Side-chain swaps in a nanobody modelled against an Acorus exonuclease-domain protein

A phenylalanine, one of an adjacent pair, stood out in a largely polar, helical site on the target, a 3'-5' exonuclease domain-containing protein from Acorus.

Target sequence: MTDPSRITIERLSDYTFTVQFFNDAHITTTVTTTDDVVTEWVNHVFFIQQCHGSRLIVGLDIDWRPKINGHQDKSVAMFKLCVGDLCLVFRFLPHRNLPNALFNLLSSRQFIFVGVWNNGDYEELFLNYQIRMLNAYDLRMVAVEKSGRGEMLGMLLTGLAREVLGREVEKPRGLRHAMWEHMSLNVEQIMYACVDAFLVLQIGRQLL

Starting nanobody (VHH): EVQLVESGGGLVQAGGSLRLSCVASGITISRNLLAWYRQPPGNERDWVATIYKDLTAYADSVKGRFTVSRDNAKNTLYLQMNSLEPEDTATYYCWDNNYYIWGQGTLVTVSS

All structures and outcomes here were computed, not measured, and real binding may differ. Residues were numbered sequentially along each chain, without an antibody scheme. Each mutant was compared with its parent, the best design up to that point.

Y100L, in CDR3, gave a large predicted gain. The starting design had no reliable placement on the target, whereas the mutant settled with Leu100 against target Asn100 and Asn104. A compact aliphatic group may have fitted beside these amides better than a bulky ring. This mutant became the parent.

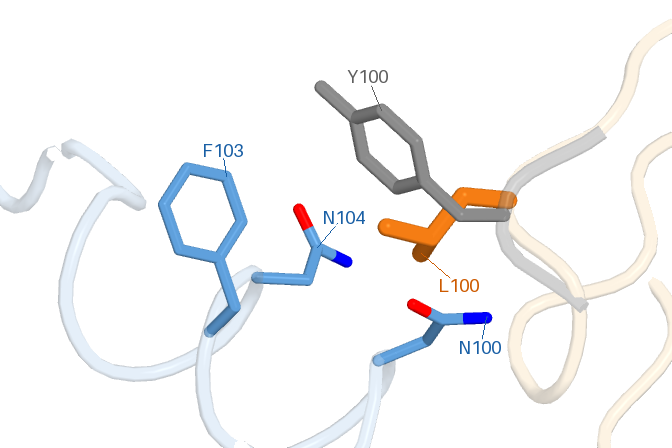
Y100L near target Asn100, Phe103 and Asn104, with the old side chain gray, the new one orange and target residues blue. Each close-up shows one of several predicted models, with close polar atoms joined by dashes; the discussion ignores those that don't recur across predictions.

The CDR1 swap L33M ranked far lower. Leu33 had rested on target Asn43, and with methionine the nanobody could no longer be placed with confidence. That contact alone did not explain so large an effect from a conservative change.

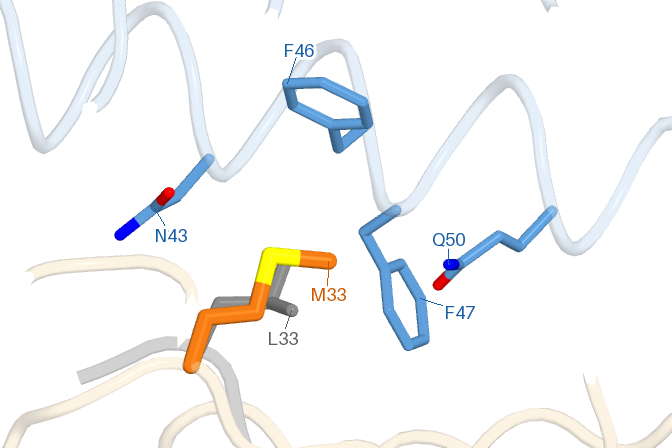
L33M beside target Asn43, Phe46, Phe47 and Gln50.

N97E with L100D, both in CDR3, was strongly disfavored by the calculation. Asn97 had hydrogen-bonded to target Asn43 and Asn104 and leaned on Phe46, but the mutant had no dependable binding mode. Carboxylates could plausibly replace neither the amide's hydrogen-bond donor nor the leucine's nonpolar surface.

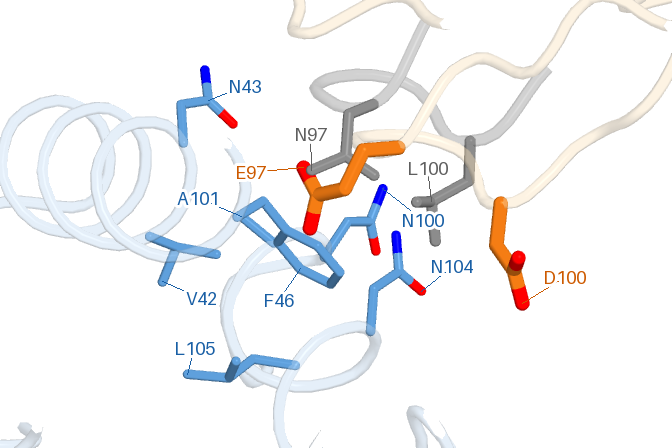
N97E and L100D with target Asn43, Phe46, Asn100 and Asn104.

L100K was expected to reduce affinity. The lysine kept the leucine's contacts with target Asn100 and Asn104 and also reached Phe103. The cost of partly burying a charge may have outweighed the wider contact.

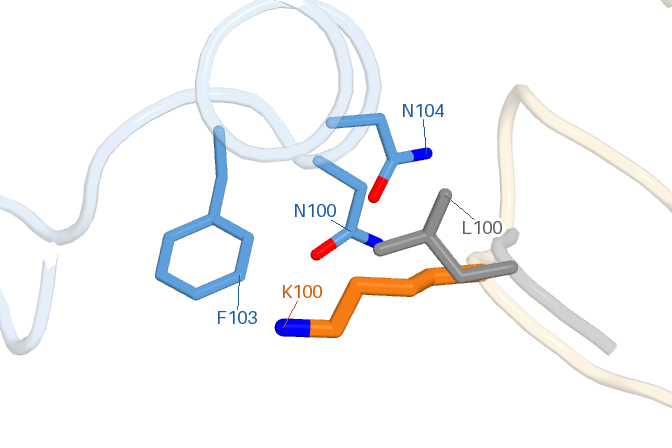
L100K beside target Asn100, Phe103 and Asn104.

Combining L33S in CDR1 with Y99L and L100N in CDR3 produced a large predicted loss, and no convincing complex formed. Tyr99 had only grazed target Asn100, while the two leucines had lain against target Asn43, Asn100 and Asn104. Making both polar was a likely cause, although no swap was isolated.

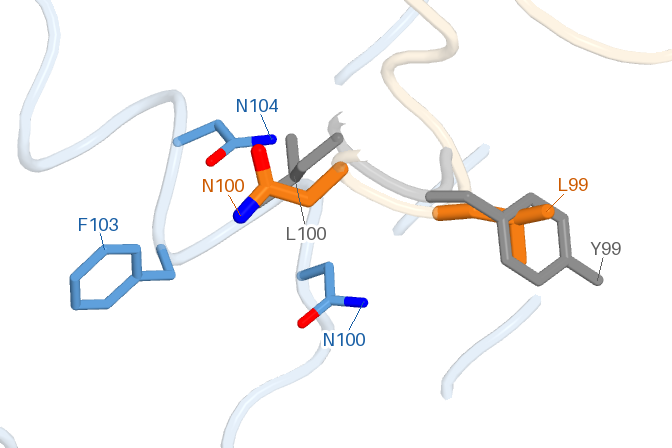
L100N and Y99L near target Asn100, Phe103 and Asn104.

A mutant spanning all three loops, N32D, K53G and N97L, ranked far below the parent, and its position became uncertain. Asn32 had lacked a consistent partner. The other swaps, however, removed the charge that paired Lys53 with target Glu40 and the amide that linked Asn97 to target Asn43 and Asn104.

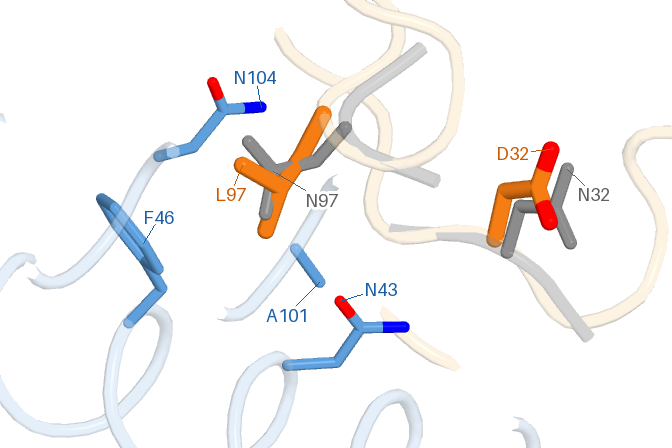
N97L and N32D with target Asn43, Phe46, Ala101 and Asn104.

The calculation strongly disfavored N97Y with L100N. Tyr97 lay against target Val42, Phe46, Ala101 and Asn104 and bonded to the target backbone, and binder Leu33 and Thr50 gained packing on the phenylalanine pair. Yet the side-chain bonds of Asn97 were gone, binder Asn98 lost its backbone bond to target Asn100, and the new asparagine only brushed target Asn104. The added contacts apparently did not compensate.

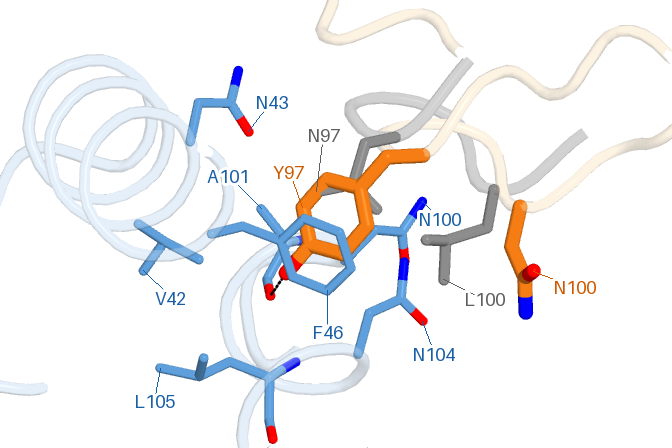
N97Y and L100N among target Val42, Asn43, Phe46, Ala101 and Asn104.

N97F with L100R was expected to reduce affinity sharply. No well-defined complex remained, perhaps because phenylalanine could not supply the side-chain hydrogen bonds of Asn97, or because arginine brought charge to where leucine had met target Asn100 and Asn104.

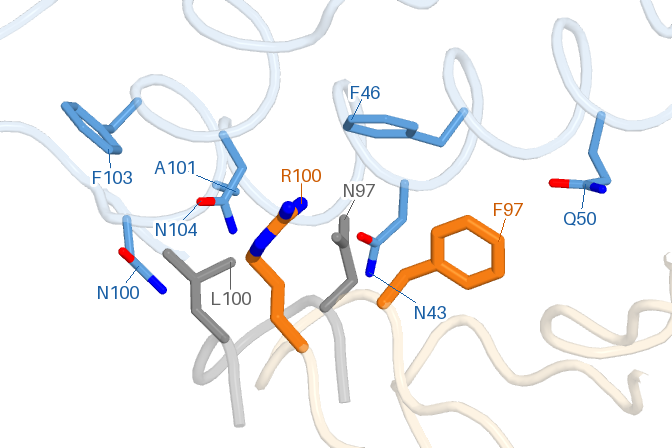
N97F and L100R near target Asn43, Phe46, Asn100 and Asn104.

L33Y in CDR1 with L55F in CDR2 ranked lower. Tyr33 extended its contacts from target Asn43 to Phe46 and Phe47, while Phe55 stayed on target Phe47. Binder Thr50 traded its hydrogen bond to target Gln50 for contact with Phe47, and binder Asn97 left target Phe46, suggesting that the rings displaced their neighbors.

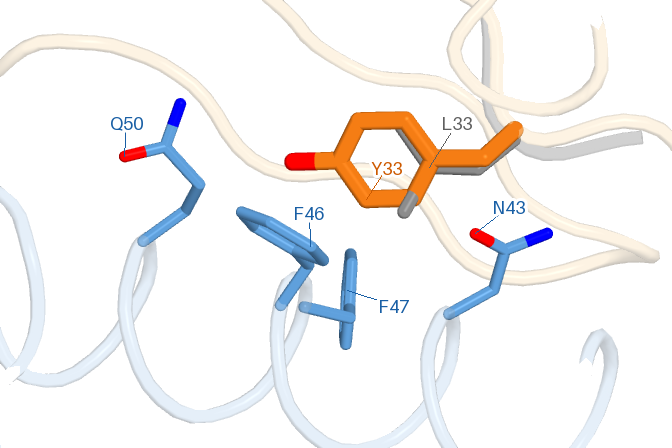
L33Y beside target Asn43, Phe46, Phe47 and Gln50.

Y52N in CDR2 with N97Q in CDR3 was favored by the calculation. Asn52 still met target Asn43 and Phe47 but gave up the tyrosine's contacts with His44 and the Glu40 backbone. Gln97 stayed on target Phe46 and bonded to Asn104 through its own backbone, without the former side-chain bonds. Binder Arg31 gained a salt bridge to target Asp36 and a backbone bond to Asn43, and binder Leu33 reached target Phe46. These additions may have outweighed the losses, which included the bonds from binder Thr50 and Asn98 to target Gln50 and Asn100. Both swaps were carried forward.

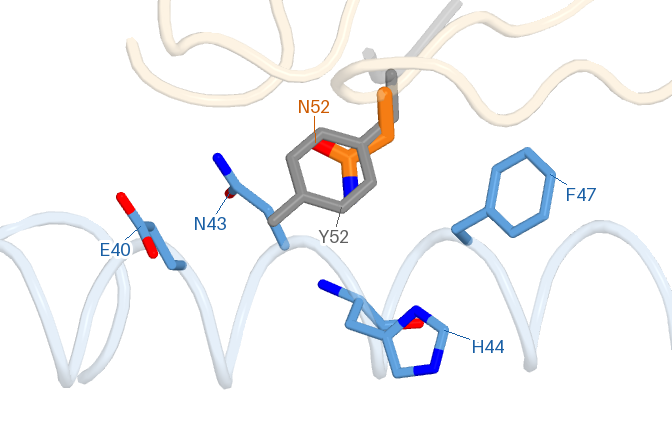
Y52N with target Glu40, Asn43, His44 and Phe47.

On this parent, L100H brought a large predicted loss. Leu100 had sat against target Asn104, and histidine left the nanobody without a settled position. As with tyrosine, a ring seemed poorly suited here.

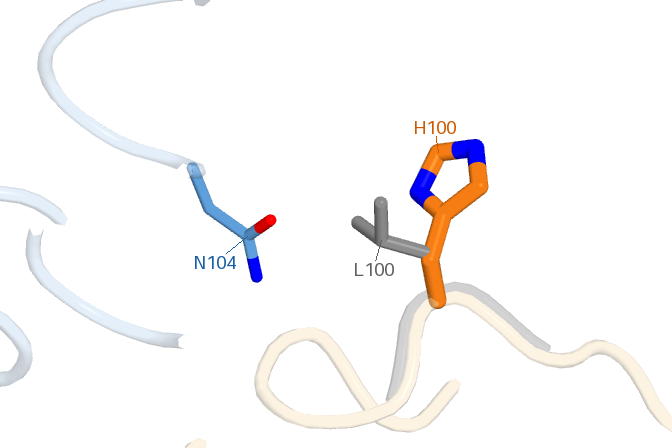
L100H near target Asn104, with the mutant laid onto the parent's pose.

The CDR3 pair Q97L and N98H ranked far lower. In the parent, Gln97 had touched target Phe46, and Asn98 had bonded to target Asn43 and Asn104. The mutant docked differently, with Leu97 against target Met141 and Leu153 and no lasting partner for His98, so the amides may have helped locate the loop.

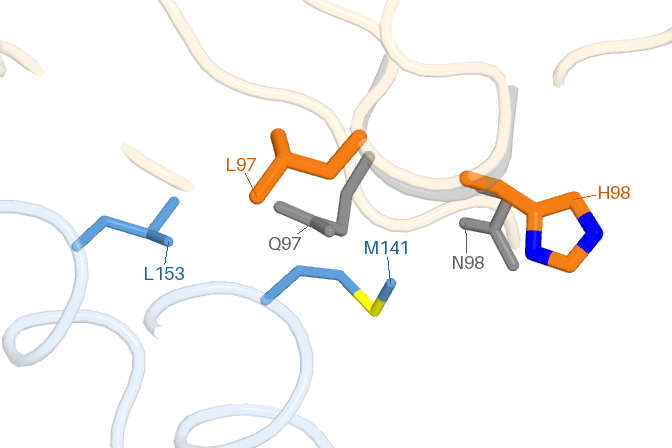
N98H and Q97L with target Met141 and Leu153, the parent laid onto the new pose.

Q97F alone was heavily disfavored by the calculation. The glutamine's contacts with target Phe46 and Asn104 gave way to an uncertain placement. Despite its aromatic neighbor, this position appeared to prefer a slimmer, polar side chain.

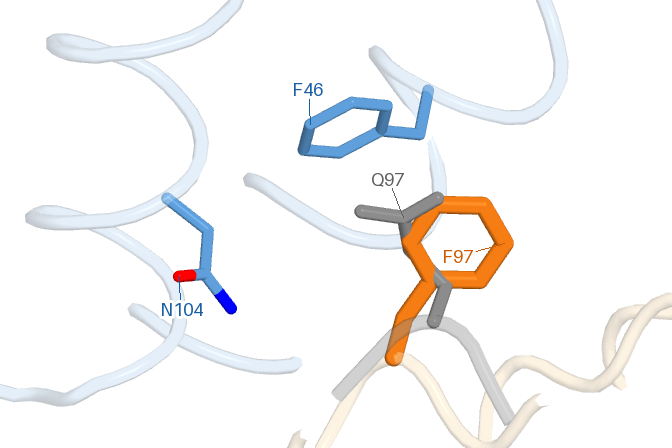
Q97F beside target Phe46 and Asn104.

N32Q, N52D and N98D together were expected to reduce affinity greatly, and no reliable complex emerged. All three asparagines had been at target Asn43, though Asn32 only marginally. The added carboxylates may have been repelled by a helix already bearing Asp36 and Glu40.

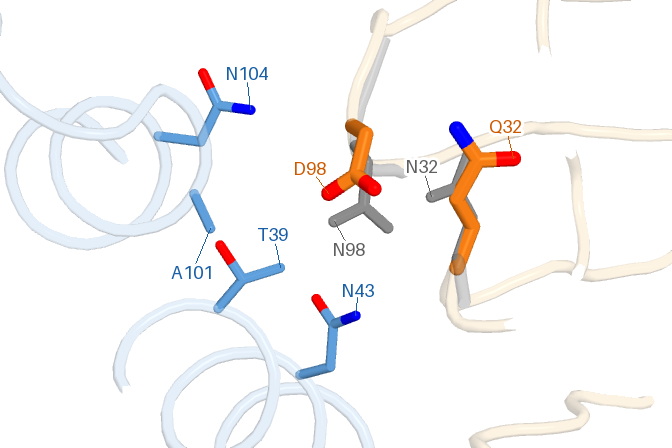
N98D and N32Q near target Thr39, Asn43 and Asn104, with the mutant laid onto the parent's pose.

L55I, N98S and L100T ranked far below the parent, with no clear binding mode. The replaced residues had engaged target Phe47, Asn43 and Asn104, respectively. Shorter or beta-branched side chains possibly failed to reach these partners, but their effects could not be separated.

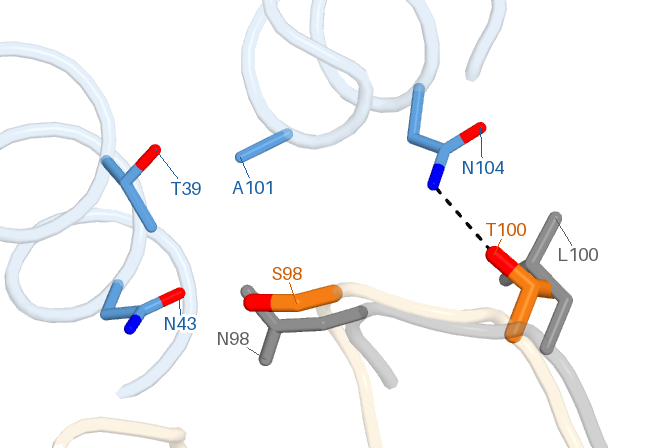
N98S and L100T with target Thr39, Asn43, Ala101 and Asn104.

N32M and L33M in CDR1, with T56S in CDR2, gave a predicted loss. Met33 lay against target Asn43, Phe46 and Phe47 as the leucine had, and binder positions 32 and 56 remained peripheral. The contacts offered no explanation.

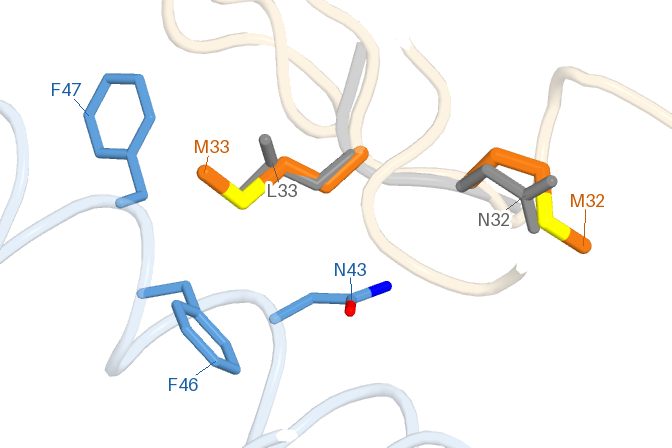
L33M and N32M beside target Asn43, Phe46 and Phe47.

The CDR2 swaps L55E, T56V and A57G were expected to enhance affinity. Glu55 preserved the packing on target Phe47 and added a hydrogen bond to His44, consistent with its methylenes covering the ring while its tip met the imidazole. Val56 remained marginal, and Gly57 only skimmed target Phe47 and Cys51, where alanine had rested on Phe47. Framework Tyr37 gained a hydrogen bond to target Gln50 and framework Trp47 met target Cys51, although Gln97 lost its backbone bond to target Asn104. No swap could be credited alone, and all three were kept.

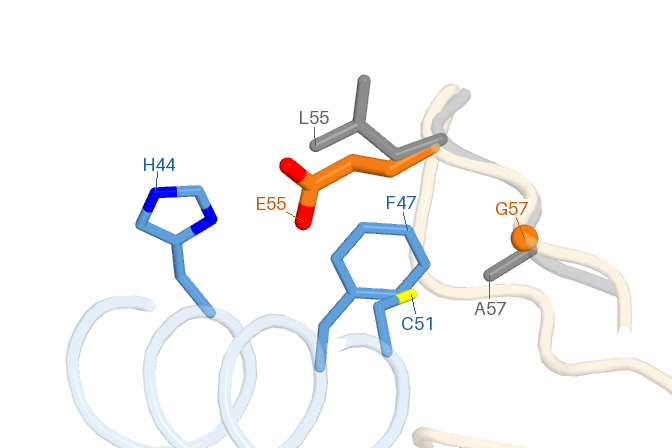
L55E and A57G with target His44, Phe47 and Cys51.

This mutant was the best overall. Carrying Y52N, L55E, T56V, A57G, N97Q and Y100L, it ranked far higher than the start and had a confidently predicted interface.

Final nanobody: EVQLVESGGGLVQAGGSLRLSCVASGITISRNLLAWYRQPPGNERDWVATINKDEVGYADSVKGRFTVSRDNAKNTLYLQMNSLEPEDTATYYCWDQNYLIWGQGTLVTVSS

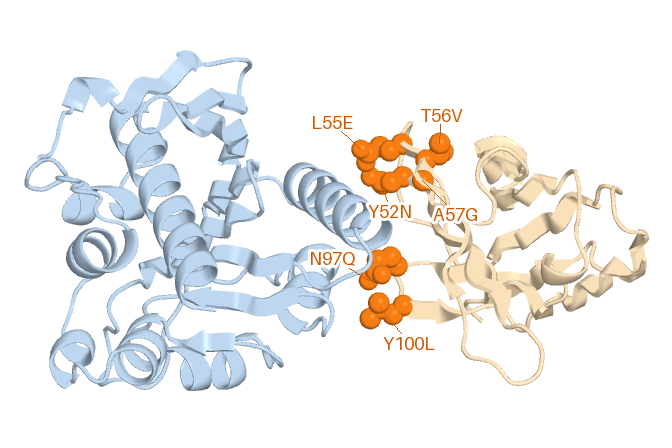
The final complex, with the target pale blue, the binder pale orange and side chains that differ from the start as orange spheres.

The predictions favored a binder that covered target Phe46 and Phe47 with modestly sized side chains, namely Leu33, Thr50, Asn52, Glu55 and Gln97, and matched the polar groups around them. Basic Arg31 and Lys53 paired with target Asp36 and Glu40, Glu55 bonded to target His44, and framework Tyr37 and Trp47 met target Gln50 and Cys51. In CDR3, the preference was for amides at 97 and 98, the latter bonding to target Asn43, and for leucine at 100 against target Asn104.

Single swaps argued against tyrosine, histidine or lysine at binder position 100, methionine at 33 and phenylalanine at 97. Combined swaps argued less directly against acidic residues in CDR3 or at 52, and against removing Lys53. Mutants that enlarged the contact surface with new aromatic rings lost hydrogen bonds as well, and the predictions disfavored that trade.